Interviewer: The target is a cytidine deaminase from the Terrabacteria group: MAAAVLSKSGKIYTGVCVDTACTLGVCAERNALFNMITNGETKISRVLALMSDGKNGAPCGACREFMVQMMEKDYQNVEVMMDYESNKVMTLGELTPEWWL

The starting design is an 84-residue minibinder: VVIRYRVRVALGVEVELEGVPGLTRREQIERQIEQLERILEERSALYTPRQRRQLREVIEILRRFRDWVRPDEPPVEAVPEAPA

Predicted starting complex, target first:
């Protein structure tokens, strides 16, 4: 599984899923976001993930929480590709209804 | 006038990519794909089979992201590497 994140400045960051014994891994989306953070950027524009079979992957709850906290008050308009065959895009705000923040 | 940056593209694999100001977002993504394909083709002996698989996954995700980005999207913001 791999993911890509477009920053608001227009750069693309990528990541791969890491799975280990003892559950020490990280989702591909967060790995891509860590690359973005290391390069001094915290503002997300778009997120896309693919599973190993080539189908579109939706971000898990931990990745949604992480993105919300990275974006602070600006998280609601982050675009997430949900199915690129149909070009279905949802916002992070739509994916986090009644969020605690 | 070439912007260079490092990116971790797989576990244990960090590469230096080049960005060219003025290219469309799509053109910039295509350039990144070409650079990674070249690295995989020319330097594959430096990587484990797992690292090579992860590089191919990154290339595929960039291809899908390229298709999501419209040709008329704004170019990469100018990010000069000003001397420190």

How does it sit?

Designer: It has no reliably predicted position on the target. All structures and outcomes here come from computation, not measurement.

Interviewer: Is binding lower or higher after Arg25→Asp + Glu57→Ile + Ile61→Val + Val69→Leu?

Designer: Neither; it is predicted to be essentially the same. Reversing a charge in the first helix and altering the second helix and a loop leaves the binder unplaced. The start remains the parent, the design that the next edits build on.

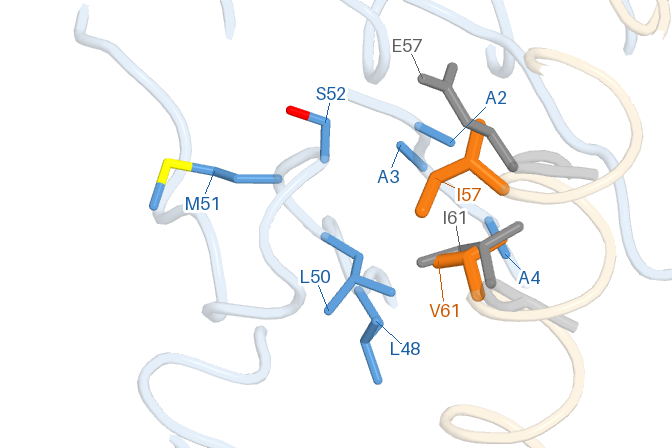
Ile61→Val and Glu57→Ile near target Ala4, Leu48 and Leu50, with old side chains gray, new ones orange and target residues blue. In every panel, a dashed line is a polar contact in that particular model; the discussion ignores those that don't recur across predictions.

Interviewer: What is the impact of Val1→Ala + Val7→Ile + Arg8→Glu + Arg25→Leu?

Designer: Negligible, by prediction. Removing two positive charges and enlarging position 7 in the first strand still gives no settled pose, so the parent stays.

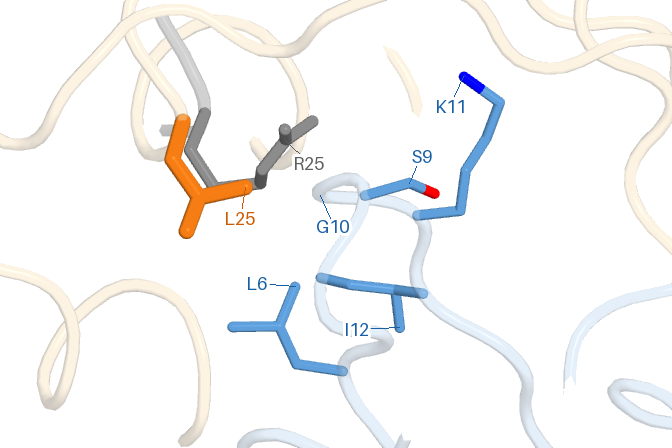
Arg25→Leu near target Leu6, Gly10 and Ile12.

Interviewer: Is Leu11→Trp + Phe65→Tyr neutral?

Designer: No, it is predicted to be detrimental and is dropped. It enlarges a loop residue and adds a hydroxyl in the second helix, but neither design has dependable contacts to explain the decline.

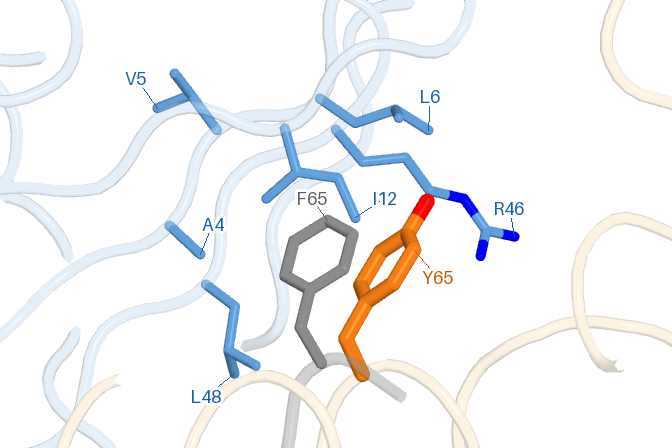
Phe65→Tyr near target Ala4, Leu6 and Leu48.

Interviewer: Is binding lost with Val7→Ile + Arg8→Gln + Gly19→Tyr + Glu60→Ala?

Designer: No, predicted binding is gained, and this becomes the parent. A defined pose appears. Ile7 rests against target Tyr13 and Asn35, and Gln8 forms a backbone hydrogen bond to Asn35. Tyr19, in the second strand, lies on target Gly10 and Lys11 and hydrogen-bonds to the Ser9 backbone, offering a ring and hydroxyl that glycine lacks. Ala60 only grazes target Leu50. No single edit can take the credit.

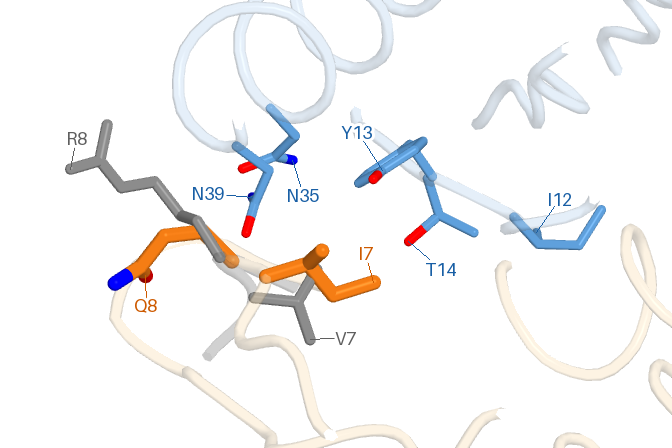
Val7→Ile and Arg8→Gln near target Tyr13, Asn35 and Asn39.

Interviewer: Is Tyr5→Glu + Tyr19→Gln + Val58→Tyr + Phe65→Val bad news?

Designer: Yes, very bad news in the prediction, and we keep the parent. The pose dissolves. In the parent, Tyr5 packs against target Lys11 and Tyr13 and hydrogen-bonds to the Ile12 backbone. Phe65 covers a largely hydrophobic patch including target Ala4, Leu6, Ile12 and Leu48. Losing three aromatic rings probably strips away much packing, while tyrosine may crowd the spot where Val58 meets target Thr14.

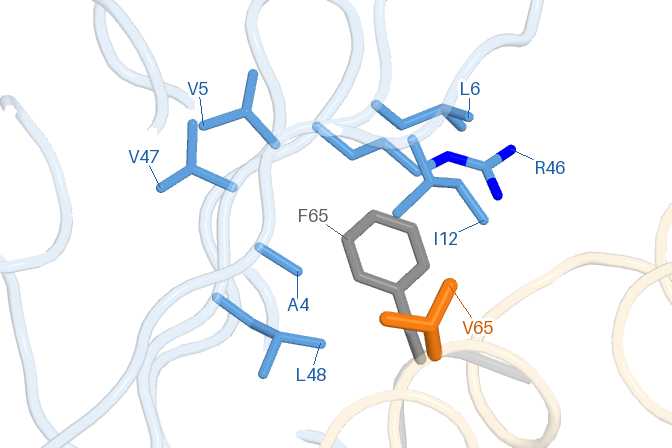
Phe65→Val near target Ala4, Leu6, Ile12 and Leu48.

Interviewer: Does Asp67→Gly improve affinity?

Designer: No, computed affinity is steady, and the parent stands. This second-helix aspartate has no lasting target contact, and glycine just brushes target Tyr84. Binder Arg25 gains packing on target Leu6, while binder Arg64 loses a hydrogen bond to Tyr84.

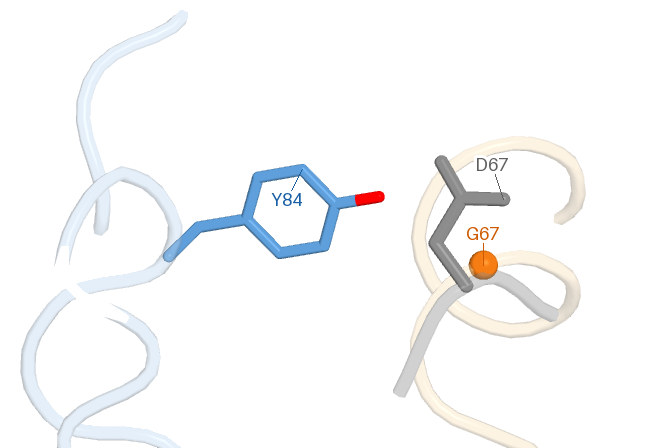
Asp67→Gly near target Tyr84.

Interviewer: Is binding lower or higher after Ile7→Arg + Gln8→Thr + Gln28→Arg + Val76→Lys?

Designer: Much lower, as modelled, so it is discarded. The binder loses its placement. Gln28 has no steady contact to give up, but Ile7 packs on target Tyr13 and Val76 on target Gly10. Long, charged side chains may suit those spots poorly, though the change at Gln8 could also contribute.

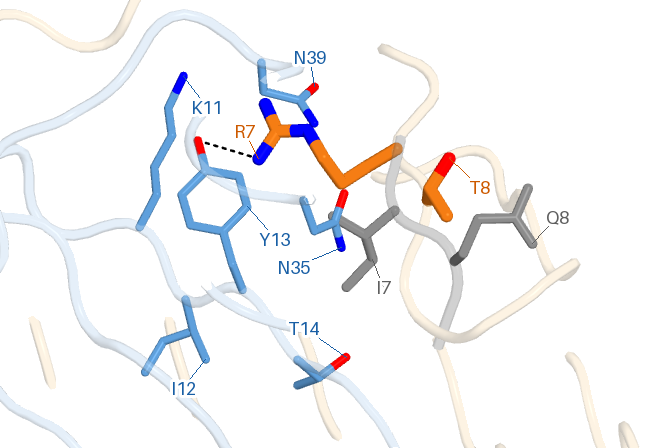
Ile7→Arg and Gln8→Thr near target Tyr13, Asn35 and Asn39.

Interviewer: How would you describe the impact of Glu34→Arg + Val76→Ile?

Designer: Most likely negligible, the model says, so the parent is unchanged. Position 34, in the first helix, makes no steady target contact with either charge. Loop residue 76 gives up target Gly10, and binder Leu62 leaves target Ile12, apparently at little cost.

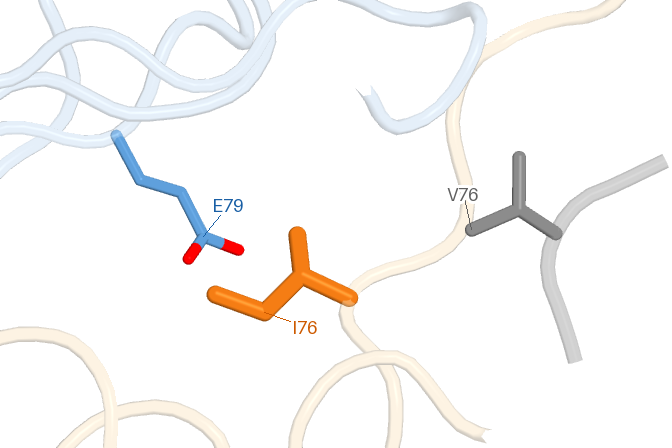
Val76→Ile near target Glu79, with the old binder laid onto the new pose.

Interviewer: Is Gln8→Thr + Leu11→Ser + Ile61→Leu + Glu73→Tyr a neutral change?

Designer: No, it is computed to be detrimental and is set aside. The pose becomes uncertain. Tyrosine cannot replace Glu73's salt bridge with target Arg46, which is one plausible cause. The variant also reshapes Ile61, which lies against target Ala4, Leu48 and Leu50, and alters Gln8 and the lightly touching Leu11.

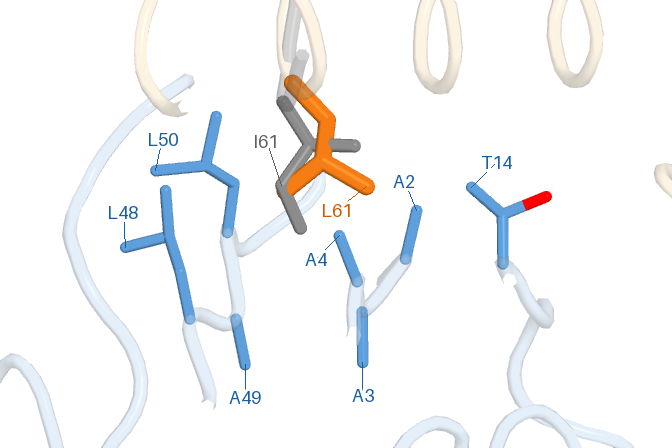
Ile61→Leu near target Ala4, Leu48 and Leu50.

Interviewer: Is binding lost with Gln32→Val + Asp67→Gly?

Designer: No, predicted binding rises, giving a new parent. Since Gly67 alone is neutral, Val32 in the first helix seems to make the difference, at least alongside it. Yet Gln32 grazes target Ile12 and valine has no steady contact here, so the effect may be indirect. Binder Leu11 gains packing on target Val16 and Val18, while Ile61 loses target Leu48.

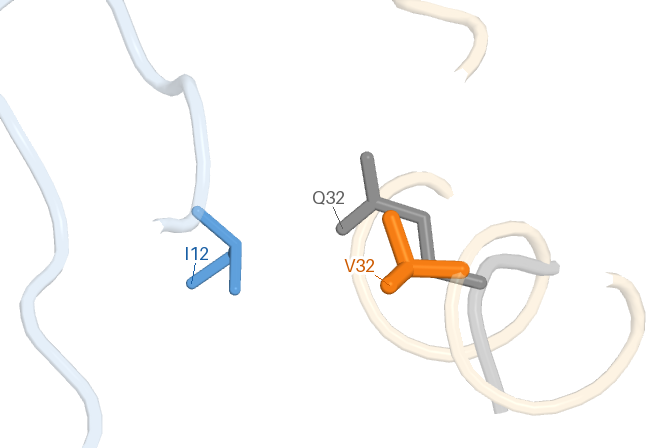
Gln32→Val near target Ile12.

Interviewer: Is Arg6→Thr + Ala10→Val + Leu62→Trp + Trp68→Tyr bad news?

Designer: Yes, the predicted loss is large, and the parent stays. No reliable pose survives. Trp68, in the second helix, spans target Arg46, Val47, Leu48, Glu79, Val80, Met81 and Val89, and a smaller ring may cover that surface poorly. Tryptophan might also be too bulky where Leu62 meets target Thr14. Arg6's backbone bond to target Asn39 and Ala10's slight contact with target Val16 may be disturbed too.

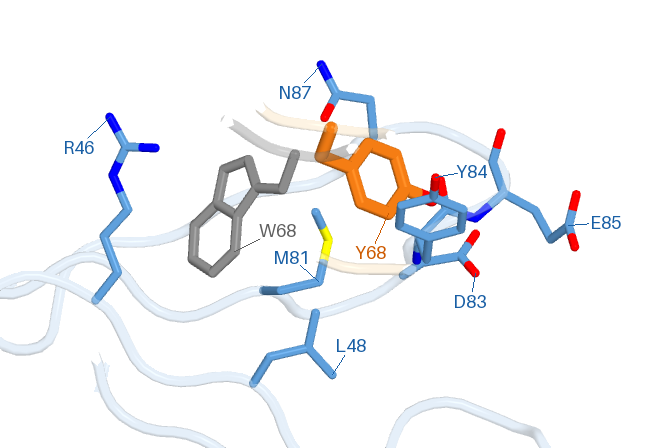
Trp68→Tyr near target Arg46, Leu48 and Met81, with the variant laid onto the earlier design's pose.

Interviewer: Does Glu57→Tyr + Phe65→Val improve affinity?

Designer: No, predicted affinity drops, so neither is kept. Glu57 only skims target Met1 and Ala2, whereas tyrosine packs on both and hydrogen-bonds to the target backbone from Leu50 to Ser52. But Val65 retains only target Leu48, giving up Ala4, Val5, Leu6 and Arg46, and binder Leu11 loses target Val16. I infer that the new contacts cannot make up for uncovering the patch beneath Phe65.

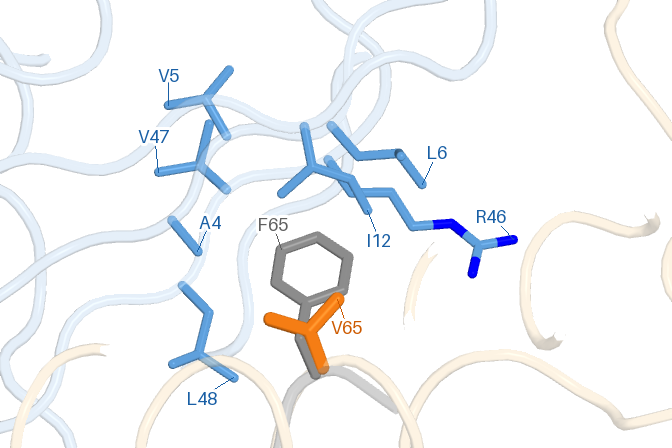
Phe65→Val near target Ala4, Val5, Leu6 and Leu48.

Interviewer: Is binding lower or higher after Tyr5→Arg + Gln8→Gly + Tyr19→Pro + Val58→Ile?

Designer: Far lower in the model, and the parent is retained. The binder is adrift again. Both tyrosines lose their rings and hydroxyls beside the target stretch from Ser9 to Tyr13. Glycine and proline also tend to destabilize strands, which may outweigh the small enlargement against target Thr14.

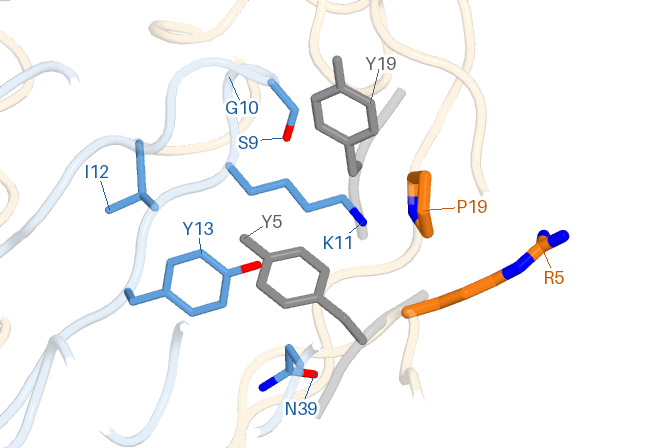
Tyr5→Arg and Tyr19→Pro near target Ser9, Lys11 and Tyr13.

Interviewer: What is the impact of Arg25→Asn?

Designer: Positive, by prediction, and it becomes the parent. Arg25 sits close to target Arg46, so a neutral side chain probably relieves repulsion. Asn25 packs on target Leu6. Binder Val69 now reaches target Arg46, Pro75 meets target Ser9, and Val76 forms a backbone-to-backbone hydrogen bond with target Lys8.

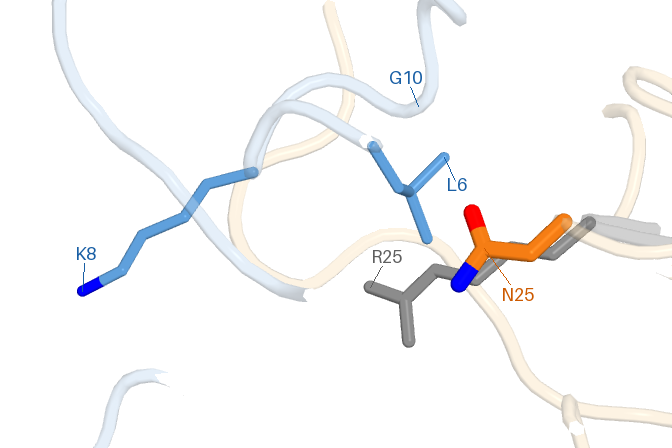
Arg25→Asn near target Leu6, Lys8 and Gly10.

Interviewer: Is Trp68→Ile + Glu73→Ala neutral?

Designer: No, it is predicted to be severely detrimental and is rejected. The pose is lost. Isoleucine is hydrophobic but lacks tryptophan's broad face, and alanine cannot form a salt bridge. Both original residues engage target Arg46, and their shares of the loss cannot be separated.

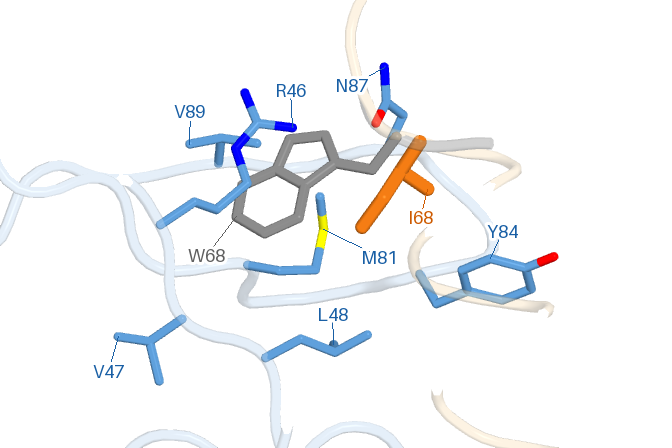
Trp68→Ile near target Arg46, Leu48, Met81 and Val89.

Interviewer: Is binding lost with Val1→Ala + Pro49→Arg + Ile61→Gly + Val76→Ile?

Designer: No, modelled binding increases, and all four are carried forward. Positions 1 and 49 make no steady target contact, and Ile76 keeps the hold on target Lys8. Gly61 gives up packing on target Ala2 through Ala4 and barely reaches Leu48 and Leu50. However, binder Glu57 and Arg64 gain hydrogen bonds to the backbones of target Met1 and Gly54, respectively. Removing bulk may let the helix settle differently, but no variant isolates that.

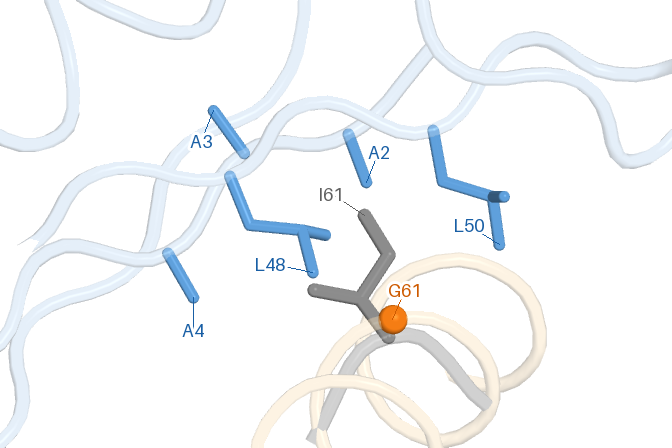
Ile61→Gly near target Ala4, Leu48 and Leu50.

Interviewer: Which design is best overall?

Designer: That last variant, with a confident interface and far better predicted binding than the start: AVIRYRIQVALGVEVELEYVPGLTNREQIERVIEQLERILEERSALYTRRQRRQLREVIAGLRRFRGWVRPDEPPIEAVPEAPA

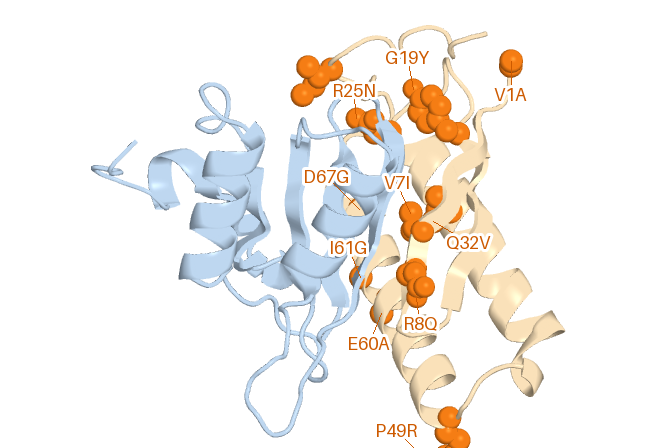
The final complex, with the target pale blue, the binder pale orange and side chains differing from the start as orange spheres.

Interviewer: What does this target want from a binder?

Designer: The predictions favor large aromatics on its strands: binder Phe65 over target Ala4, Leu6 and Leu48, and Trp68 reaching Met81 and Val89. They favor binder Tyr5 and Tyr19 for packing and hydrogen bonds along target Ser9 to Tyr13, with hydrophobic Ile7 beside them and backbone bonds from positions 6 and 8 to target Asn39 and Asn35. Compact aliphatic residues at binder positions 32, 58 and 62 cover target Ile12 and Thr14, while 61 needs no bulk.

Near target Arg46, they favor an acidic residue at binder position 73 and neutral asparagine at 25. Binder Arg64 and Glu77 add salt bridges to target Glu85 and Lys43, respectively. Avoid shrinking the aromatics, breaking up the binder's strands or adding positive charge beside Arg46, bearing in mind that most of this evidence comes from combined edits.